The target was the plasmid stabilization protein from Collinsella sp. An2.

Target sequence: MPCVWKRRVPSCIAPLQLRKPILRRAVSCLPGMPSVRRASVMAANVYLTQTALRERDHILSYLAESVGNVSAAASVLDDLDRLIEVLEAFPLSYRVSEDEALAARELRVAPCGRYLVLYRVIGDDVYLEHMFHGSQDYARLV

Starting minibinder sequence: SRRRWFRAYDEAMRGLIDEIRELLREIPDPELRKEYEKLKNLKAQLPEDDFDAYSEVFTGIAELLLKAAEEVAAQQQ

The predicted pose of the binder on its target:
């Protein structure tokens, strides 16, 4: 959880931290915005669970090391950054899954490039809980 | 699982498009509205089995949403 890793691992976390304050300031500083509350709710804090971090790191390692495609790994990070930015401003943008098993856990499914991120909203916080390739039977895996 | 993938993207794009529409009602920006209409047309023409096309159009829609939200925030002051 803390940045006790080599510098390269903290760089994946540092962009998330830097973007969060900027997006929060842009959205949360909208005075008298009741007309956009459904589209632009109050800024949310976005957290990745240990499981989501592990799954993200596995994907990145597979792409960069096993496949040897650093560009694909970089694209995954860009897609994830964009998703986090959307969720910080619009945490309810993706509906609870229509899959019965996922819906019972109030899990929402968000596209992230060729991957899907499963997340949950609890109060004002967003928890990214899983990251799977879109071809996986992710409802069975959770 | 391929059906779940396309359904997830389709539902996500519909949701984001609705949010953009609400934001654009607050701002008179013809360039953003032009981009909005372009992305809606691209979504309507997405081939059923082209994962890359779905991802690319979704990315454009998500980027437009963030841009529109930023402009609304700027116009509030």
């Amino acid at each position: 959880m803390p940045c006790v890793w080599k510098r390269r691992v903290p760089s994946c976390i540092a962009p998330l931290q830097l973007r969060k304050p900027i997006l929060r300031r842009a959205v949360s500083c909208l005075p008298g915005m009741p007309s956009v509350r459904r589209a632009s709710v109050m800024a949310a804090n976005v957290y990745l669970t240990q499981t989501a971090l592990r799954e993200r790191d596995h994907i990145l390692s597979y792409l960069a090391e096993s496949v040897g495609n650093v560009s694909a790994a970089a694209s995954v990070l860009d897609d994830l950054d964009r998703l986090i930015e959307v969720l910080e401003a619009f945490p309810l943008s993706y509906r609870v899954s229509e899959d019965e098993a996922l819906a019972a856990r109030e899990l929402r499914v968000a596209p992230c490039g060729r991957y899907l991120v499963l997340y949950r909203v609890i109060g004002d916080d967003v928890y990214l809980e899983h990251m799977f390739h879109g071809s996986q039977d992710y409802a069975r895996l959770v | 699982s391929r059906r779940r993938w396309f359904r997830a993207y389709d539902e996500a794009m519909r949701g984001l498009i609705d949010e953009i529409r609400e934001l654009l009602r607050e701002i008179p920006d013809p360039e953003l509205r032009k981009e909005y209409e372009k992305l809606k047309n691209l979504k309507a023409q997405l081939p059923e089995d082209d994962f890359d096309a779905y991802s690319e159009v979704f990315t454009g829609i998500a980027e437009l949403l963030l841009k529109a939200a930023e402009e609304v925030a700027a116009q509030q002051q």

All structures and effects on binding described here were computed predictions, not laboratory measurements.

## Step 1: position 63

The variant changing the binder's glutamate 63 to aspartate was predicted to bind better than the starting design. Glu63, in helix 3, had rested against the target's Arg82 and formed a salt bridge with it. Aspartate gave up the packing but kept the salt bridge, while the binder's Ala73 gained a contact with the target's Ala26. A shorter acid has less flexibility to lose when it pairs with an arginine, which may have helped. This variant became the template for the next mutation.

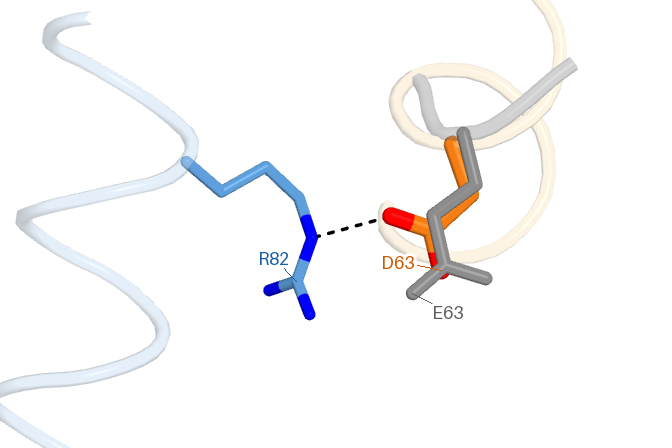
Glutamate 63 to aspartate beside the target's Arg82, with the old side chain in gray, the new one in orange and target residues in blue. Dashes in these pictures mark polar contacts in a single prediction; the description keeps to bonds found in a majority of the models.

## Step 2: position 56

With glutamate 56 changed to arginine, predicted binding stayed about level with the template. Neither side chain at this helix 3 position made a lasting contact with the target, which probably explained why even a charge reversal mattered so little. Glu56 was retained.

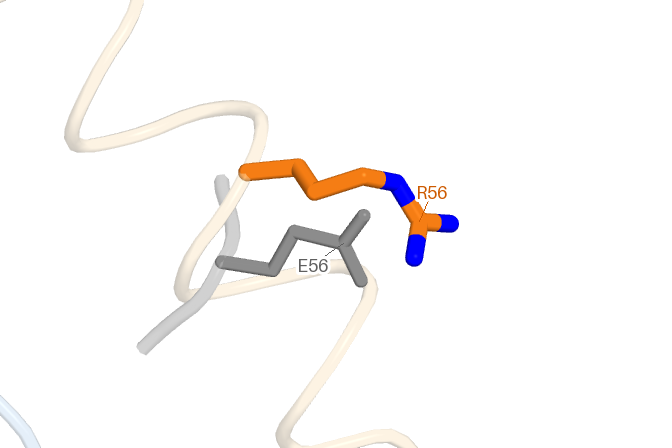
Glutamate 56 to arginine, with no target residue near enough to be drawn.

## Step 3: position 59

Mutating threonine 59 to asparagine left the computed affinity essentially flat. Thr59, in helix 3, lay against the target's Arg82. Asparagine preserved that contact and added hydrogen bonds to the target's Asp79 and Arg82. An amide can both donate and accept hydrogen bonds, but those made at an interface often just replace bonds to water, which may be why they brought no clear gain. The template was unchanged.

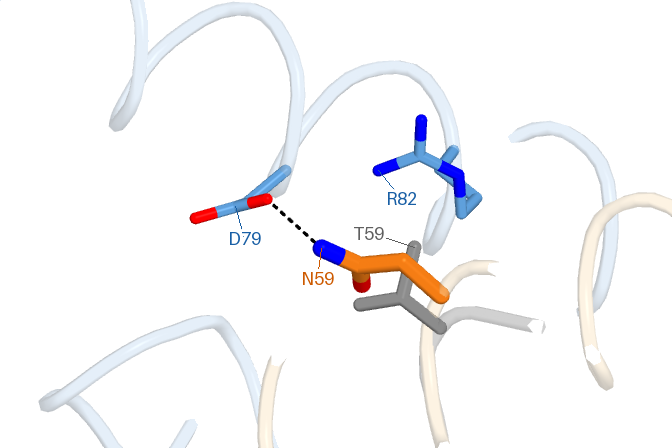
Threonine 59 to asparagine, with the target's Asp79 and Arg82.

## Step 4: position 5

The tryptophan 5 to phenylalanine variant was predicted to bind far better. In the template, this helix 1 residue sat against the target's Leu116 and Gly134. Phenylalanine touched both and also met the target's Arg114. Tryptophan had reached Arg114 in the starting design too, so that contact alone was a thin explanation. More plausibly, a compact ring with no polar group fitted the site more comfortably. Phe5 joined Asp63 in the template.

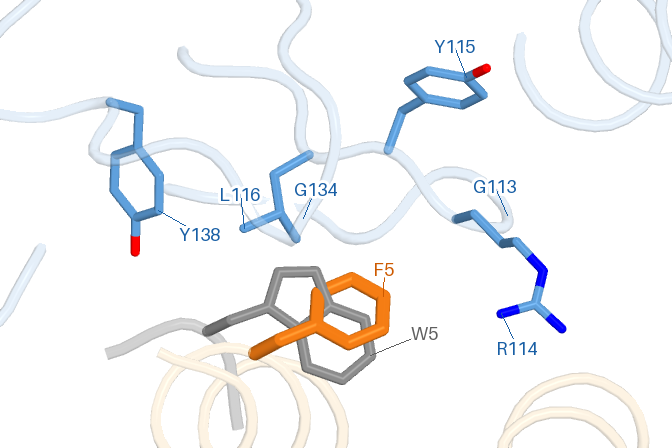
Tryptophan 5 to phenylalanine among the target's Gly113, Arg114, Tyr115, Leu116, Gly134 and Tyr138.

## Step 5: positions 4 and 51

When arginine 4 to leucine was combined with phenylalanine 51 to proline, predicted binding deteriorated sharply. In helix 1, Leu4 still leaned on the target's Tyr138 but could not reproduce the arginine's salt bridge to Asp137. In helix 3, Phe51 had covered the target's Gly113 and Arg114, whereas proline reached only Arg114. The lost charge pair, the smaller contact surface or proline's constraint on the backbone could each have contributed. Both mutations were dropped.

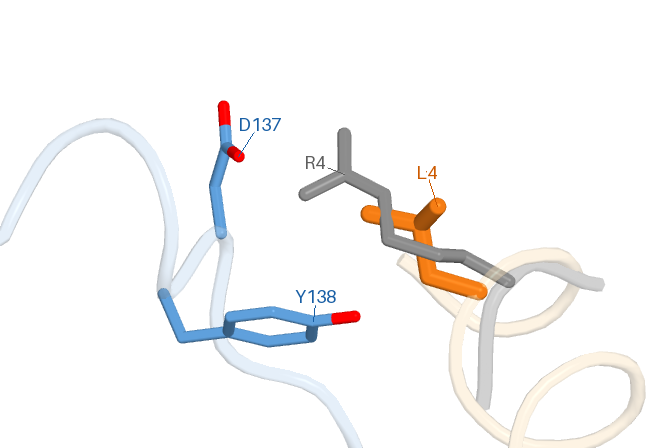
Arginine 4 to leucine, with the target's Asp137 and Tyr138.

## Step 6: position 76

For glutamine 76 to phenylalanine, the modelled affinity hardly moved. Gln76, at the end of helix 3, had no persistent partner on the target. The new ring found the target's Leu30, and the binder shifted its position. Although the pairing was chemically reasonable, a hydrophobic contact this peripheral apparently added little, and the mutation was not kept.

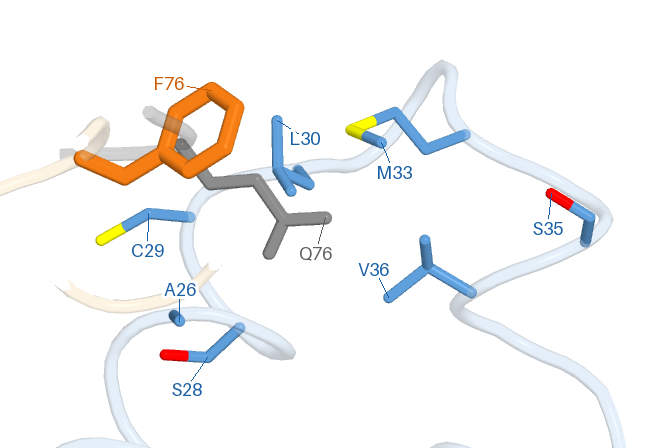
Glutamine 76 to phenylalanine near the target's Ala26, Ser28, Cys29, Leu30, Met33, Ser35 and Val36.

## Step 7: position 1

The serine 1 to histidine variant was expected to bind about as well as the template. Ser1, in the loop at the binder's N-terminus, only grazed the target's Gly134 and Ser135. Histidine lay against the target's Asp137 instead. Chain ends tend to be mobile, which may have limited the value of either contact. Ser1 stayed.

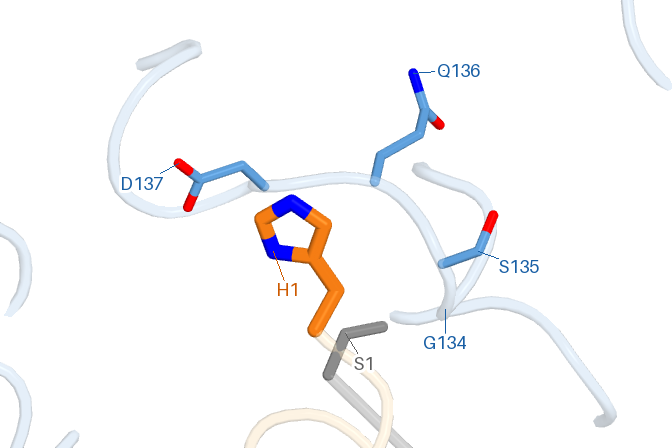
Serine 1 to histidine, with the target's Gly134, Ser135, Gln136 and Asp137.

## Step 8: positions 9 and 26

With tyrosine 9 changed to methionine and glutamate 26 to threonine, predicted binding weakened. Tyr9, in helix 1, had lain against the target's Pro111 and hydrogen-bonded to the backbone of Gly113. Methionine, which has no hydroxyl, kept only the Pro111 contact. The binder moved, bringing its Ser55 against the target's Gly113 and its Asp63 against Arg82. Position 26, also in helix 1, had no regular target contact before or after. The lost hydrogen bond was therefore a plausible cause, though the two mutations were not separated. Neither was carried forward.

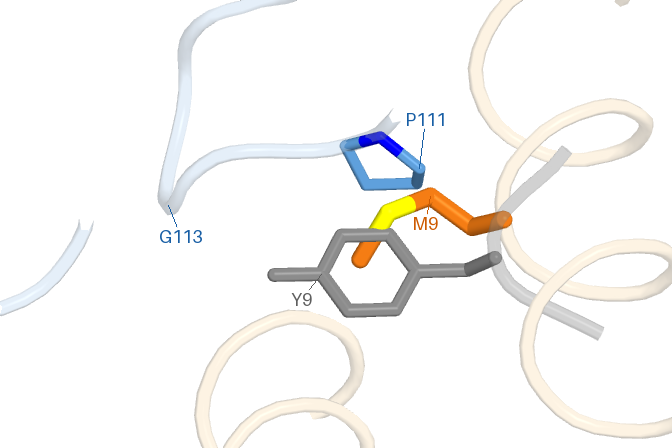
Tyrosine 9 to methionine, with the target's Pro111 and Gly113.

## Step 9: position 9

Changing tyrosine 9 to histidine sent the computed affinity steeply down. Histidine still touched the target's Pro111, but the hydrogen bond to the Gly113 backbone disappeared and the binder settled differently. Histidine is aromatic and can donate a hydrogen bond, yet it is shorter than tyrosine and probably could not span the distance. The template kept Tyr9.

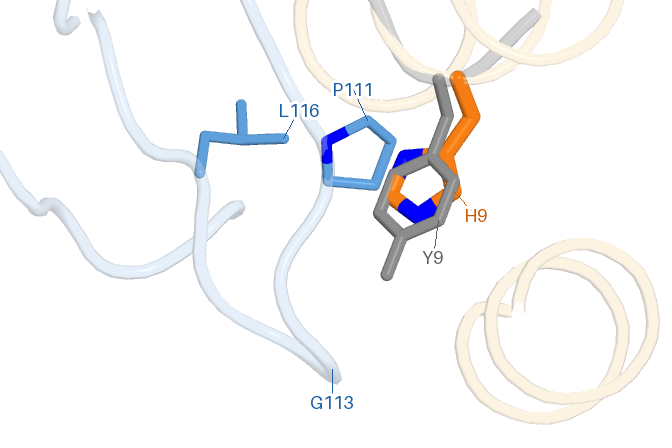
Tyrosine 9 to histidine near the target's Pro111, Gly113 and Leu116, with the old binder laid onto the new pose.

## Step 10: positions 51 and 59

The variant carrying phenylalanine 51 to alanine and threonine 59 to asparagine was predicted to bind much like the template. Ala51 lost the ring's contact with the target's Gly113 and only brushed Arg114. Asn59 again rested on the target's Arg82 and hydrogen-bonded to it and to Asp79. Elsewhere, the binder's Glu19 lost touch with the target's Phe90. Since Asn59 alone had been neutral in step 3, the ring at position 51 appeared dispensable, although the two mutations might have offset each other. The pair was not adopted.

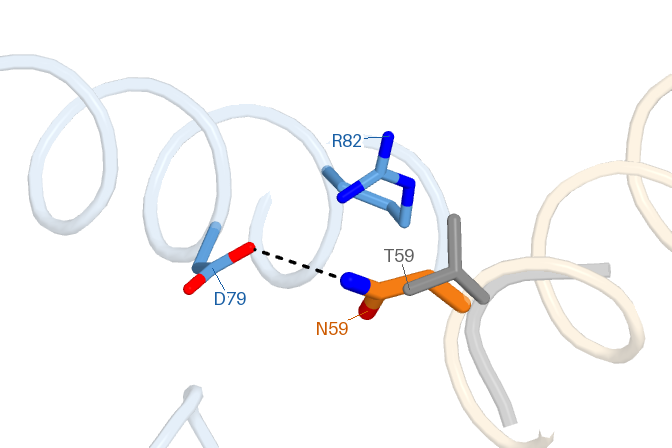
Threonine 59 to asparagine in the double variant, with the target's Asp79 and Arg82.

## Step 11: position 16

After mutation of leucine 16 to phenylalanine, predicted binding was far poorer. Leu16, in helix 1, had nestled against the target's Tyr94. Phenylalanine kept that contact and extended to the target's Val86 and Ser93, but the binder's Leu23 came away from the target's Phe90. The rigid, bulkier ring may have wedged the surfaces apart, so that touching more residues locally made for a poorer overall fit. Leu16 was retained.

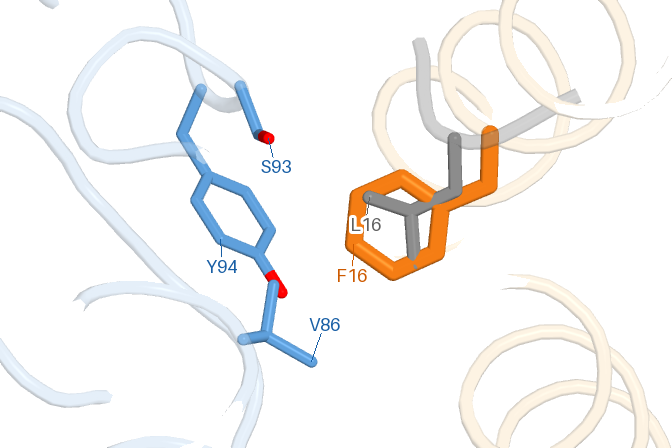
Leucine 16 to phenylalanine, with the target's Val86, Ser93 and Tyr94.

## Step 12: position 65

Leucine 65 to isoleucine left the expected affinity about where it was. Both side chains, projecting from helix 3, met the target's Phe90. They share the same size and hydrophobic character, and this contact seemed indifferent to their branching. The template kept Leu65.

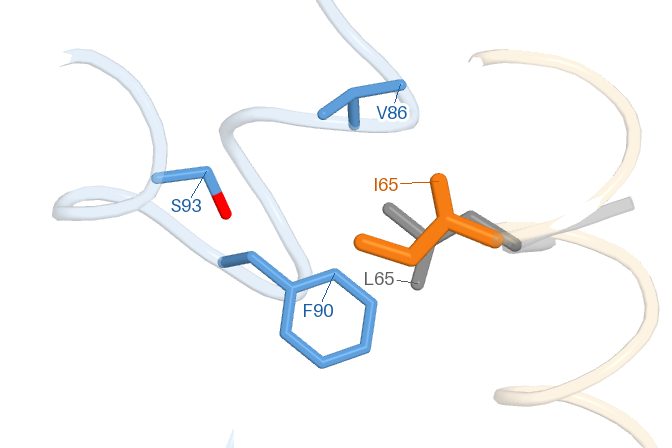
Leucine 65 to isoleucine, with the target's Val86, Phe90 and Ser93.

## Step 13: position 9

The tyrosine 9 to asparagine variant was predicted to bind far worse. No reliable placement on the target emerged, so its contacts could not be read. Asparagine is short and polar, and presumably could neither cover the target's Pro111 as the ring had nor reach the Gly113 backbone. Together with the methionine and histidine results, this suggested that the site needed both tyrosine's length and its hydroxyl. Tyr9 stayed.

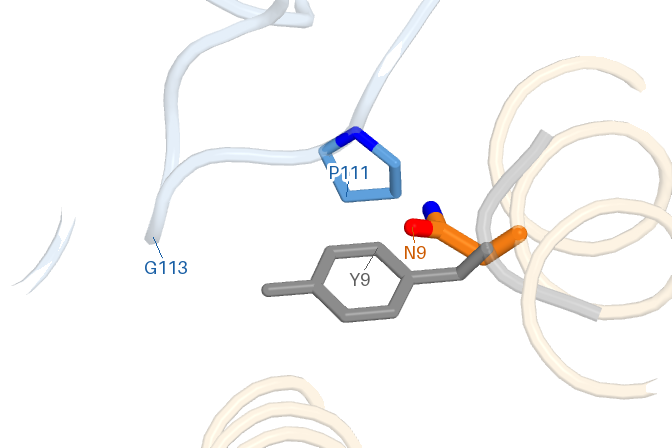
Tyrosine 9 to asparagine near the target's Pro111 and Gly113, with the variant laid onto the template's pose.

## Step 14: position 69

With alanine 69 changed to valine, predicted binding declined. Ala69, in helix 3, had touched the target's Phe90, and valine additionally reached the target's Ala26 and Leu30. The binder's Leu23 also gained a contact with the target's Val36, and its Val72 with Leu30 and Met33. These added contacts did not explain the decline. Valine is less favorable in a helix than alanine and may also have crowded Phe90. The mutation was set aside.

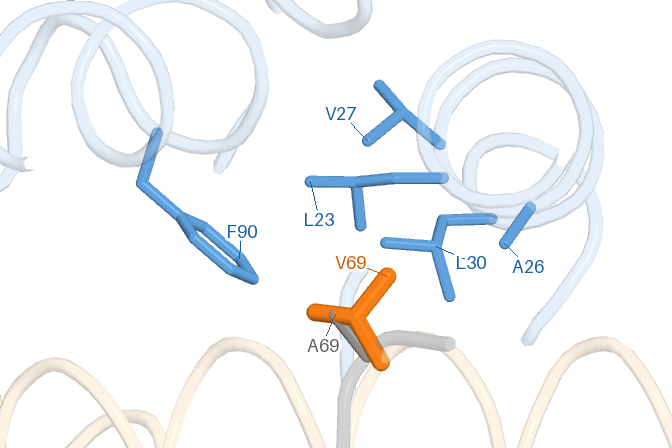
Alanine 69 to valine among the target's Leu23, Ala26, Val27, Leu30 and Phe90.

## Step 15: positions 5 and 66

Pairing phenylalanine 5 to tyrosine with leucine 66 to isoleucine brought a large drop in computed affinity. In the template, Phe5 sat against the target's Arg114, Leu116 and Gly134, while Leu66 in helix 3 lay on the target's Glu85 and Val86. The variant could not be positioned with any certainty. An added hydroxyl might have been hard to accommodate at position 5, or branching near the backbone might have spoiled the fit at 66, but the result could not distinguish them. Both mutations were discarded.

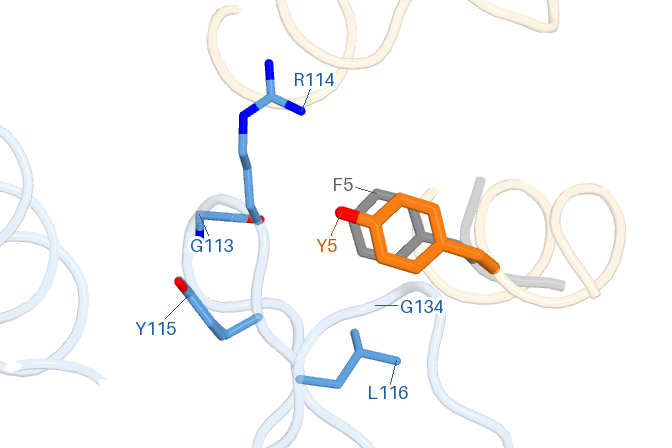
Phenylalanine 5 to tyrosine, with the target's Gly113, Arg114, Tyr115, Leu116 and Gly134.

## Step 16: positions 58 and 59

The variant with phenylalanine 58 to histidine and threonine 59 to asparagine was predicted to bind better. Phe58, in helix 3, had pressed against the target's Tyr94 and Pro111. Histidine kept a flat ring on Pro111 and formed a hydrogen bond to Tyr94, and the binder's position shifted. Asn59 touched the target's Arg82 as threonine had, this time without its earlier hydrogen bonds. The new bond to Tyr94 offered a possible explanation, particularly as Asn59 had been neutral before. However, His58 was never tried alone, so the gain belonged to the pair. Both entered the template.

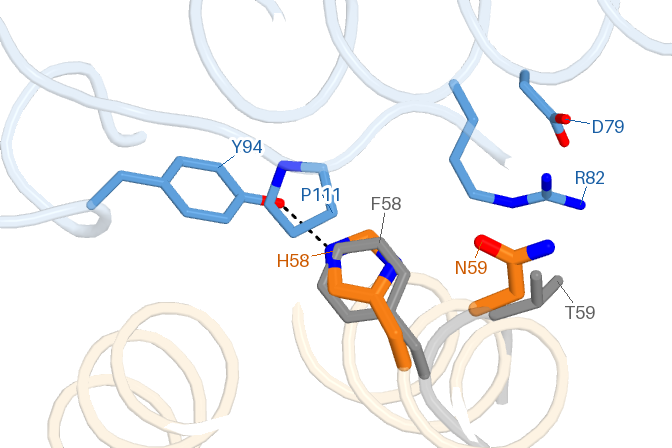
Phenylalanine 58 to histidine and threonine 59 to asparagine, with the target's Asp79, Arg82, Tyr94 and Pro111.

## Step 17: position 16

When leucine 16 was changed to tyrosine, predicted binding fell far below that of the template. Leucine had lain against the target's Tyr94, but the variant yielded no dependable bound arrangement to compare with it. As with phenylalanine in step 11, the simplest inference was that this position lacked room for a large aromatic ring. Leu16 remained.

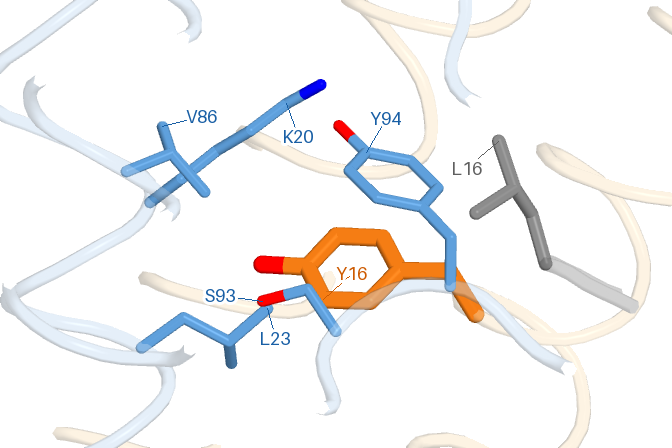
Leucine 16 to tyrosine near the target's Lys20, Leu23, Val86, Ser93 and Tyr94.

## What the predictions favored

The best design was the template from step 16, which combined tryptophan 5 to phenylalanine, phenylalanine 58 to histidine, threonine 59 to asparagine and glutamate 63 to aspartate. It was predicted to bind far better than the starting design, and its interface was modelled with confidence.

Final sequence: SRRRFFRAYDEAMRGLIDEIRELLREIPDPELRKEYEKLKNLKAQLPEDDFDAYSEVHNGIADLLLKAAEEVAAQQQ

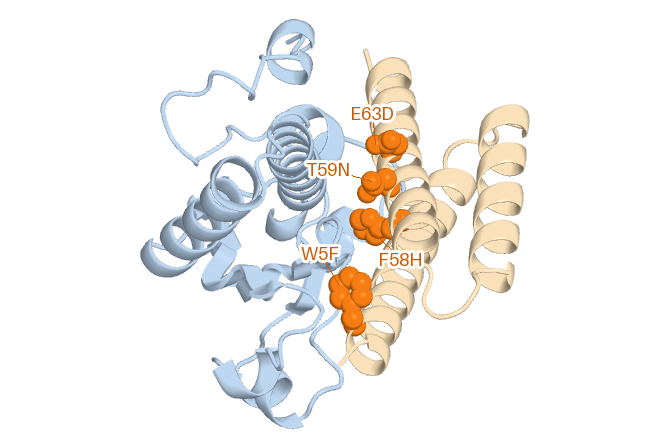
The whole final complex, with the target in pale blue, the binder in pale orange and the side chains that differ from the start as orange spheres.

On the binder's helix 1, the predictions favored a compact, nonpolar aromatic at position 5, with phenylalanine against the target's Arg114, Leu116 and Gly134. They favored tyrosine at 9, to cover the target's Pro111 and hydrogen-bond to the Gly113 backbone, and leucine at 16, against the target's Tyr94.

On helix 3, they favored histidine at 58 together with asparagine at 59, facing the target's Tyr94, Pro111 and Arg82, and a short acid at 63 to pair with Arg82. The target's Phe90 was suited by leucine or isoleucine at binder position 65 and a small alanine at 69, while the binder's Leu66 covered the target's Glu85 and Val86.

Further salt bridges joined the binder's Arg4, Asp18 and Asp52 to the target's Asp137, Arg95 and Arg114, respectively, though none was tested on its own. The binder's Glu11 remained close to the like-charged Glu98 of the target, a possible repulsion that went unexplored.

The predictions argued against replacing Tyr9, placing large aromatics at 16 or enlarging Ala69 to valine. They also disfavored Leu4 combined with Pro51, and Tyr5 combined with Ile66. The mutations tried at positions 1, 56 and 76 made little difference. Overall, they favored side chains sized to their sites, with polar groups able to reach a partner, over added bulk or extra contacts at the edges.